Interviewer: The target is holo-[acyl-carrier-protein] synthase: MQVLRHGCNDAREENAMIIGLGTDVAEVERFRFDDEKLAKFSRKIFTPEEIAHARRHRYPHERLAGAFAAKEATRKAFGHAIPWRLIGVRHEGSGKPYVALLGRAAHLITARGVWRMHLSISHSEVNAVATVILEADDQAGGVVSRSLDSEEIAAK

The starting design is an 87-residue minibinder: MSDDDDDLVLIRIETVEVNGKRWRLILFERNGKDYYVEFTEPGKEPIRFEMDKDGNLLPGSPDKKHPDAEALKAAGQEVVKEFIAEQ

Here is the predicted structure of the unmutated complex.
Amino acid sequence: MQVLRHGCNDAREENAMIIGLGTDVAEVERFRFDDEKLAKFSRKIFTPEEIAHARRHRYPHERLAGAFAAKEATRKAFGHAIPWRLIGVRHEGSGKPYVALLGRAAHLITARGVWRMHLSISHSEVNAVATVILEADDQAGGVVSRSLDSEEIAAK
Amino acid sequence: MSDDDDDLVLIRIETVEVNGKRWRLILFERNGKDYYVEFTEPGKEPIRFEMDKDGNLLPGSPDKKHPDAEALKAAGQEVVKEFIAEQ
């Protein structure tokens, strides 16, 4: 069996097809919630896993800002108003963040012909910044475009 | 089918080369315990394997008649193993 890794092998391959790019800046102080606001926003924006992860950090509001920026960057990269709760932000043991698409949101991968998805998050004391890049397969020859209404994705 | 898909979480997309062909591999997690690996060749139906965290196939594995099935299974098992090691 021959299995070759994807990624940045052989820098002479210049045919990568970026089909989506999103970046977002979230002001950290926006996420300094009291318990009442956190309960309300957690139902709409954050998954339980994201809230638990943030609560383990000394400054939960920085983590929530990062997660929100990543969700917004994802929405911008896909060009769809995906419900925030269907975009999960998770972390590997190393701390490296990645996007998890819940339920029906994962259909966007097929509909857009996404072959790679990248996430990076950075913080200062004031802002969290996230960038998401979507790539198609470089040998697919083009962008596969399907129109998926955000309301169709949000439906039950 | 669609009800079962609602509890899947897409956690990784990779490009792999198996037997000289390029495949899109999508890794899904189900209930934090089982993994669902989907291989896509352009223009064709995807090939799917479902396995536990140890790489044991669960019921519903694809028909063995696909010429690449064994190689794809092994690649999927390796990706699941790598993902778990990175957690």

Where do they meet?

Designer: The binder's first strand runs along the target's L101 to G103 and reaches a hydrophobic patch around I109, W115 and M117. Its second strand and second helix also touch the target. All structures and binding outcomes here are computed, not measured.

Interviewer: The first step is E17->Y/P42->G. Binder E17, on the first strand, has no steady partner, and loop residue P42 touches target W115. I can only afford variants that improve binding. Does this qualify?

Designer: It doesn't; predicted binding is flat, so neither substitution stays. Y17 meets target L4, while G42 leaves W115 and binder R22 moves against it. Gains and losses may cancel.

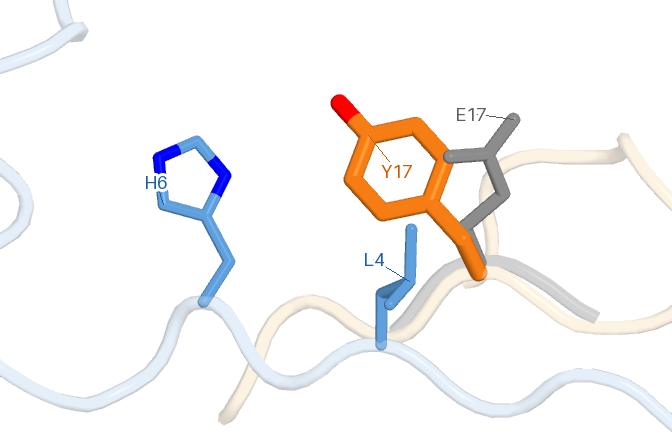
E17->Y near target L4 and H6, with the old side chain gray, the new one orange and the target blue. Dashes in these pictures mark polar contacts in a single prediction; some don't hold up in repeat predictions, and the text doesn't count them.

Interviewer: What does I13->V do to affinity? This first-strand isoleucine rests on target I109, W115 and M117.

Designer: It raises predicted affinity and becomes the current lead. Valine keeps those partners and adds target V114 and R116, while binder T15 gains a hydrogen bond to R116. The shorter side chain probably lets the strand settle closer.

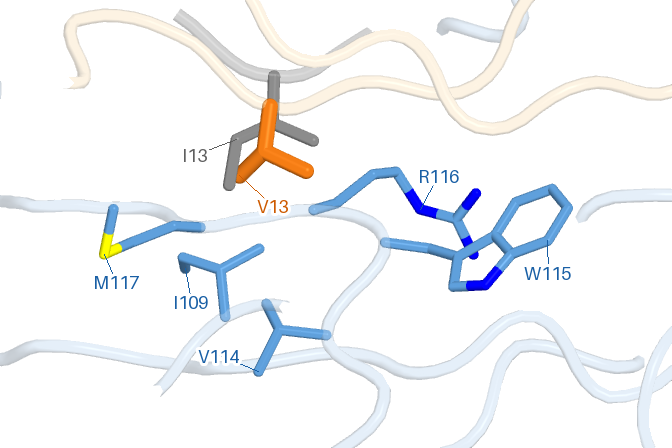
I13->V among target I109, V114, W115, R116 and M117.

Interviewer: Binder R24, on the second strand, lies against target W115. Sort R24->E into stronger binder, weaker binder or no change.

Designer: A much weaker binder, by prediction, with no reliable placement on the target. Glutamate is shorter and reverses the charge, so it probably suits the tryptophan ring poorly.

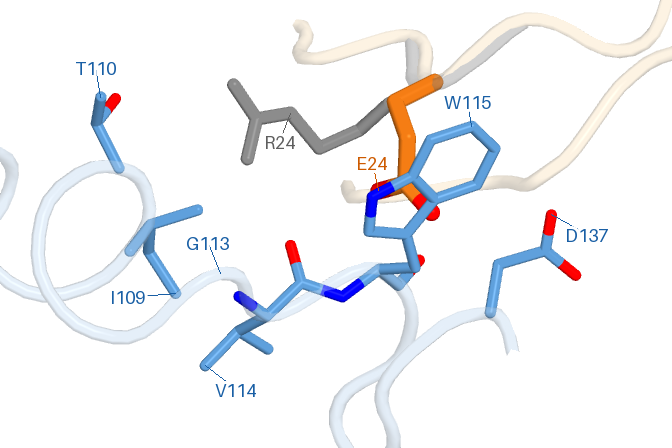
R24->E overlaid on the lead's pose, near target I109, V114 and W115.

Interviewer: Its neighbor W23 only grazes target W115. Would W23->R lose grip?

Designer: Yes, the modelled grip loosens greatly. R23 finds no steady partner, the binder shifts, and hydrogen bonds from binder T15 to target R116 and binder Q87 to target Y98 disappear. The tryptophan may support the binder's own fold.

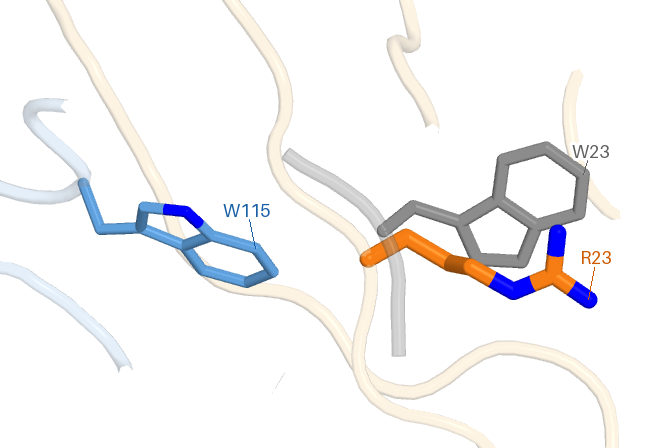
W23->R beside target W115.

Interviewer: Back to R24 and its contact with target W115. Is R24->Q tolerated without loss of affinity?

Designer: No, predicted affinity falls sharply, and the binder's position becomes uncertain. Glutamine is neutral, so charge reversal alone seems not to explain the glutamate result.

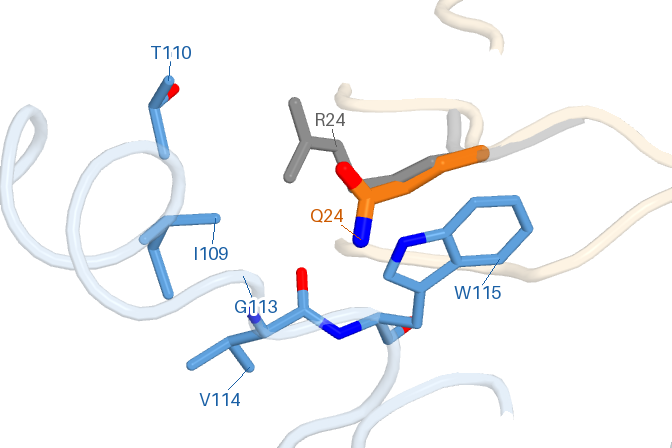
R24->Q overlaid on the lead's pose, near target I109, V114 and W115.

Interviewer: D5, in the binder's first helix, brushes target G103 and H107. Does D5->G earn a place in my budget?

Designer: No, predicted binding drops steeply, and no dependable docking emerges. Such light contacts don't explain that, though glycine may unsettle the helix.

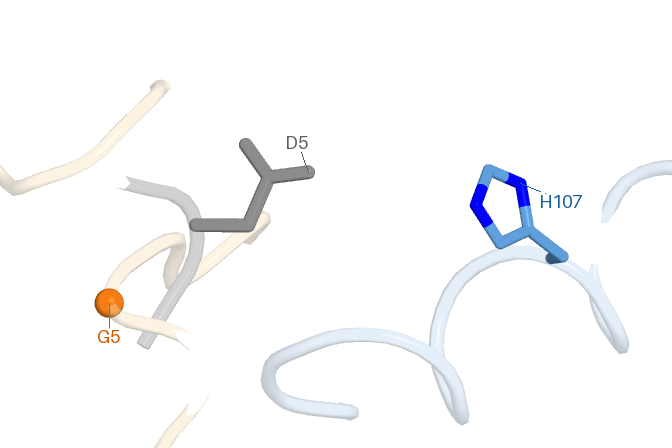
D5->G near target H107.

Interviewer: F83, in the second helix, leans on target Y98. What does F83->N do to affinity?

Designer: It lowers predicted affinity substantially. Asparagine makes no lasting contact, and binder Q87 loses its hydrogen bond to Y98. The phenyl ring probably anchors this end of the helix against the tyrosine, which a small polar group cannot do.

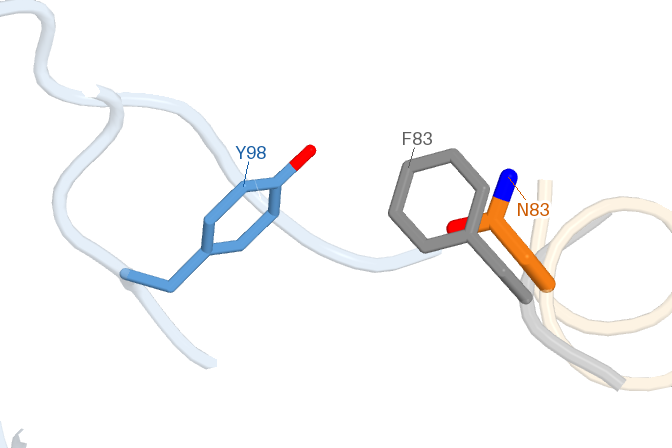
F83->N beside target Y98.

Interviewer: Back to D5, with its light touch on target G103 and H107. Which bin does D5->F go in?

Designer: Weaker binder, as computed, though less drastically than with glycine. The ring lies against target G103, R104 and H107, yet the extra contact doesn't pay. Both replacements remove a negative charge, which may suit the nearby R104 or stabilize the start of the helix.

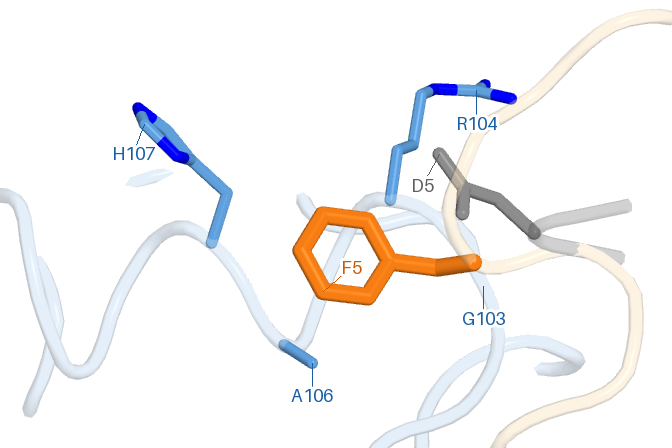
D5->F beside target G103, R104, A106 and H107.

Interviewer: E82, in the second helix, forms a salt bridge with target R5. Would E82->Y loosen the grip?

Designer: No, the expected grip stays about the same, and the current lead stands. Tyrosine has no steady partner, and binder F83 and L10 lose some packing. But binder R12 settles against target E92 and Y98, and T15 hydrogen-bonds to the backbone of target W115. Those changes may compensate, or the bridge may contribute little.

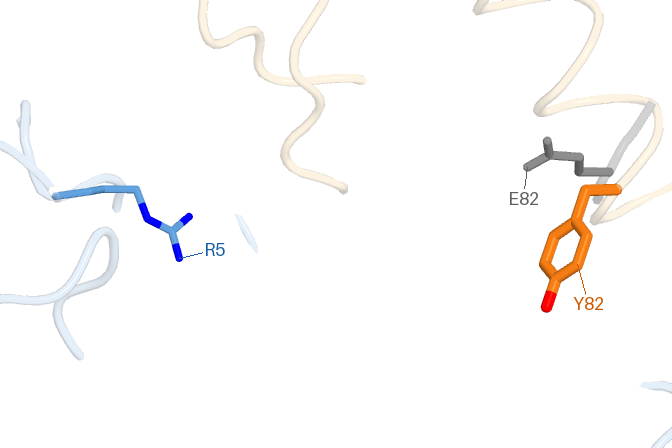
E82->Y near target R5.

Interviewer: Next is L10->Y/E17->M, both on the first strand. L10 pairs backbones with target L101 and nestles against L101, A106 and I109. In the current lead, E17 touches target L4 and bonds to its backbone. Is the pair tolerated?

Designer: No, much of the predicted affinity is lost, with no trustworthy binding position. Tyrosine may be too bulky and polar for leucine's hydrophobic niche, but I can't separate its effect from the methionine's.

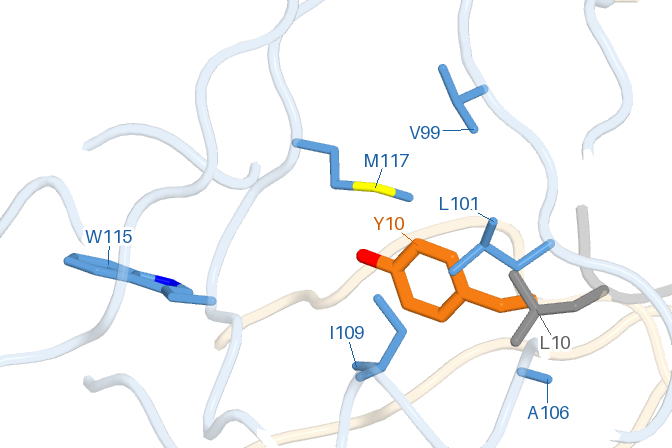
L10->Y among target L101, A106, I109 and M117.

Interviewer: The adjacent I11 rests on target Y98. With money only for improvements, do I make I11->V?

Designer: Yes, predicted binding goes up, and this becomes the current lead. Valine only skims target R90, Y98, V99 and A100, while binder Q87 now lies against Y98. Trimming a methyl group may give the tyrosine room to fit against the binder's tail.

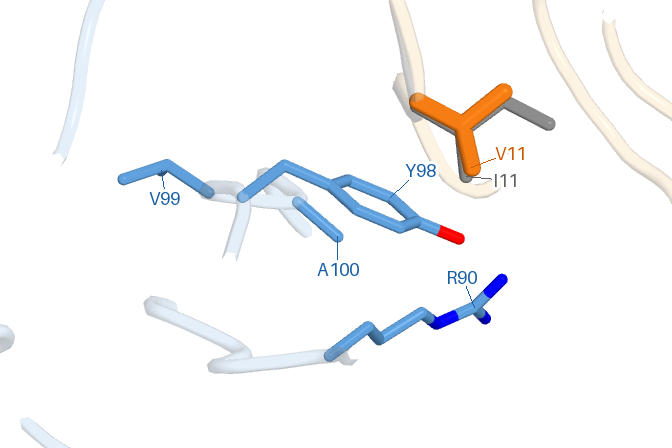
I11->V near target R90, Y98, V99 and A100.

Interviewer: In this lead, R24 touches target W115 and hydrogen-bonds to the backbone of target I109 and V114. What does R24->Q do here?

Designer: It lowers computed affinity sharply again, leaving the placement unresolved. Glutamine can donate hydrogen bonds, but probably lacks the reach to serve those backbone oxygens while covering the ring.

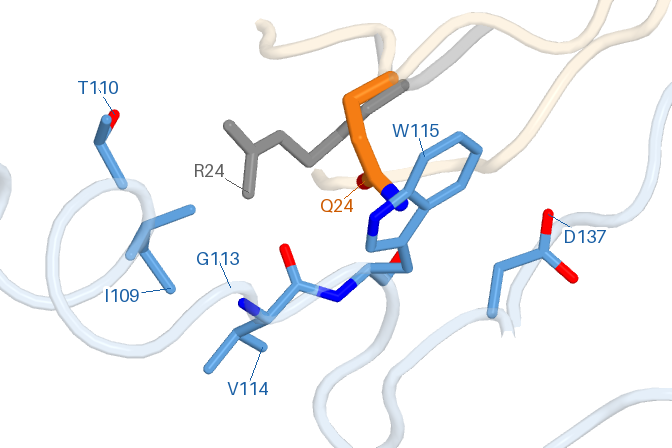
R24->Q overlaid on the lead's pose, near target I109, G113, V114 and W115.

Interviewer: And R24->V, replacing the same arginine at target I109, V114 and W115? Stronger, weaker or unchanged?

Designer: Far weaker in the prediction, with no convincing docked arrangement. Acidic, neutral polar and hydrophobic replacements all fare badly. The site seems to need arginine's combination of length, positive charge and hydrogen-bond donors.

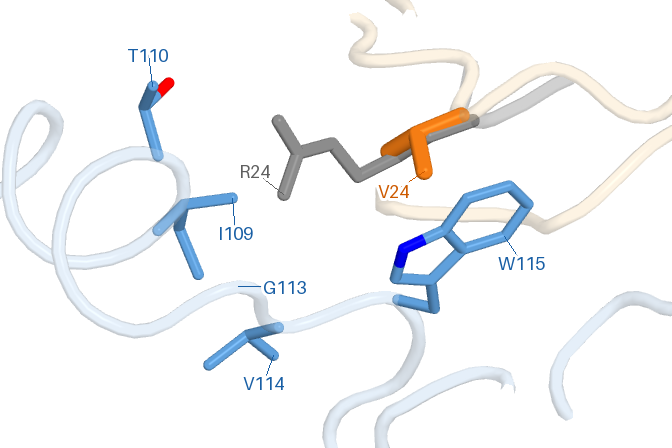
R24->V overlaid on the lead's pose, near target I109, V114 and W115.

Interviewer: Now L10->W/E86->D. L10 sits against target L101, A106 and I109. E86, in the second helix, bonds to the backbone of target G93 and touches the like-charged E92. Would the variant lose grip?

Designer: Yes, its modelled grip is much looser. W10 keeps leucine's partners and reaches target M117, while D86 keeps the backbone bond and stays near E92. The binder shifts, making new contacts elsewhere, but V13 loses target I109, V114 and R116. The large ring may lever the strand away, although neither substitution is tested alone.

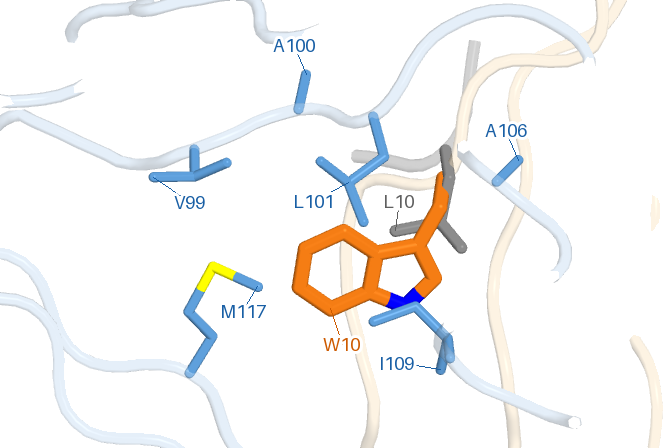
L10->W among target L101, A106, I109 and M117.

Interviewer: T15, on the first strand, touches target W115, and K81, in the second helix, has no steady partner. Is T15->P/K81->R tolerated?

Designer: Yes, and predicted affinity even improves, so both join the current lead. P15 lies against target W115 and R116, while R81 still has no steady partner. Proline may stiffen the strand in a suitable shape, but arginine could help indirectly, so the credit belongs to the pair.

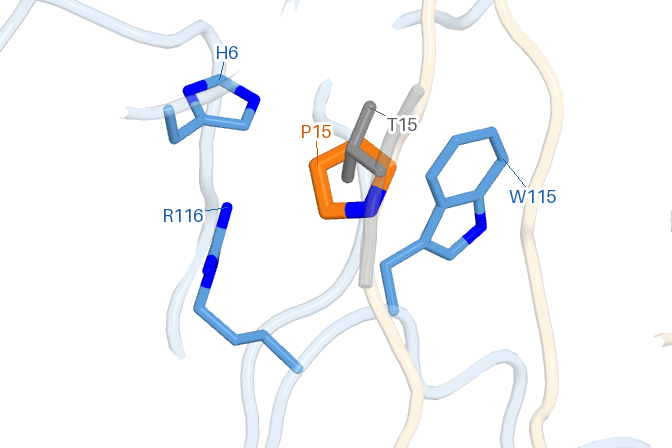
T15->P near target H6, W115 and R116.

Interviewer: F28, on the second strand, just brushes target A106. Does F28->Y qualify for my budget?

Designer: It doesn't; predicted binding is flat, so phenylalanine stays. Tyrosine touches A106 just as lightly, and its hydroxyl apparently finds nothing useful to do.

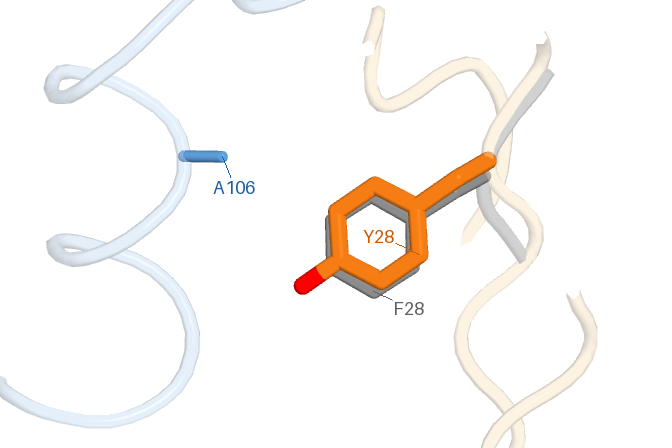
F28->Y near target A106.

Interviewer: Which design comes out best overall?

Designer: The one carrying I11->V/I13->V/T15->P/K81->R. It is predicted to bind far better than the starting design, with a confidently modelled interface. Its sequence is: MSDDDDDLVLVRVEPVEVNGKRWRLILFERNGKDYYVEFTEPGKEPIRFEMDKDGNLLPGSPDKKHPDAEALKAAGQEVVREFIAEQ

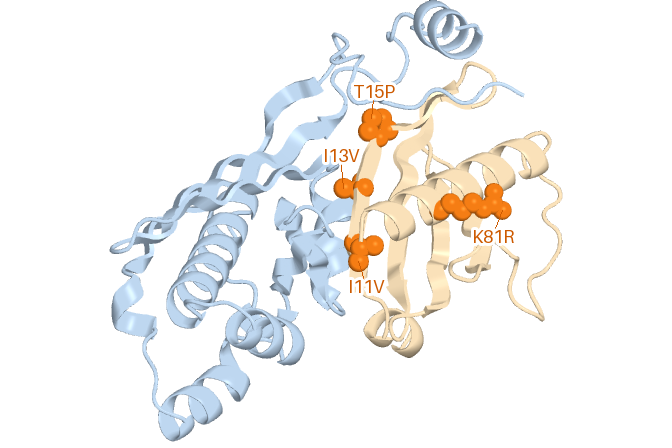
The final complex, with the target pale blue, the binder pale orange and side chains that differ from the start as orange spheres.

Interviewer: So what does this target want from a binder?

Designer: The predictions favor a closely fitted first strand, with backbone hydrogen bonds to target G103, L101 and W115. They prefer valine to isoleucine at binder positions 11 and 13, the latter facing the patch around target I109, W115 and M117. Leucine suits position 10, and proline fits at 15, though those lessons come from paired substitutions.

They also favor arginine at binder position 24, reaching target W115 and the backbone of I109 and V114, and phenylalanine at 83 against target Y98. Binder W23 and D5 are worth keeping despite their light contacts. Avoid shortening R24, putting a small polar group at 83 and, probably, crowding position 10 with an aromatic ring. In these models, a snug fit matters more than simply adding contact.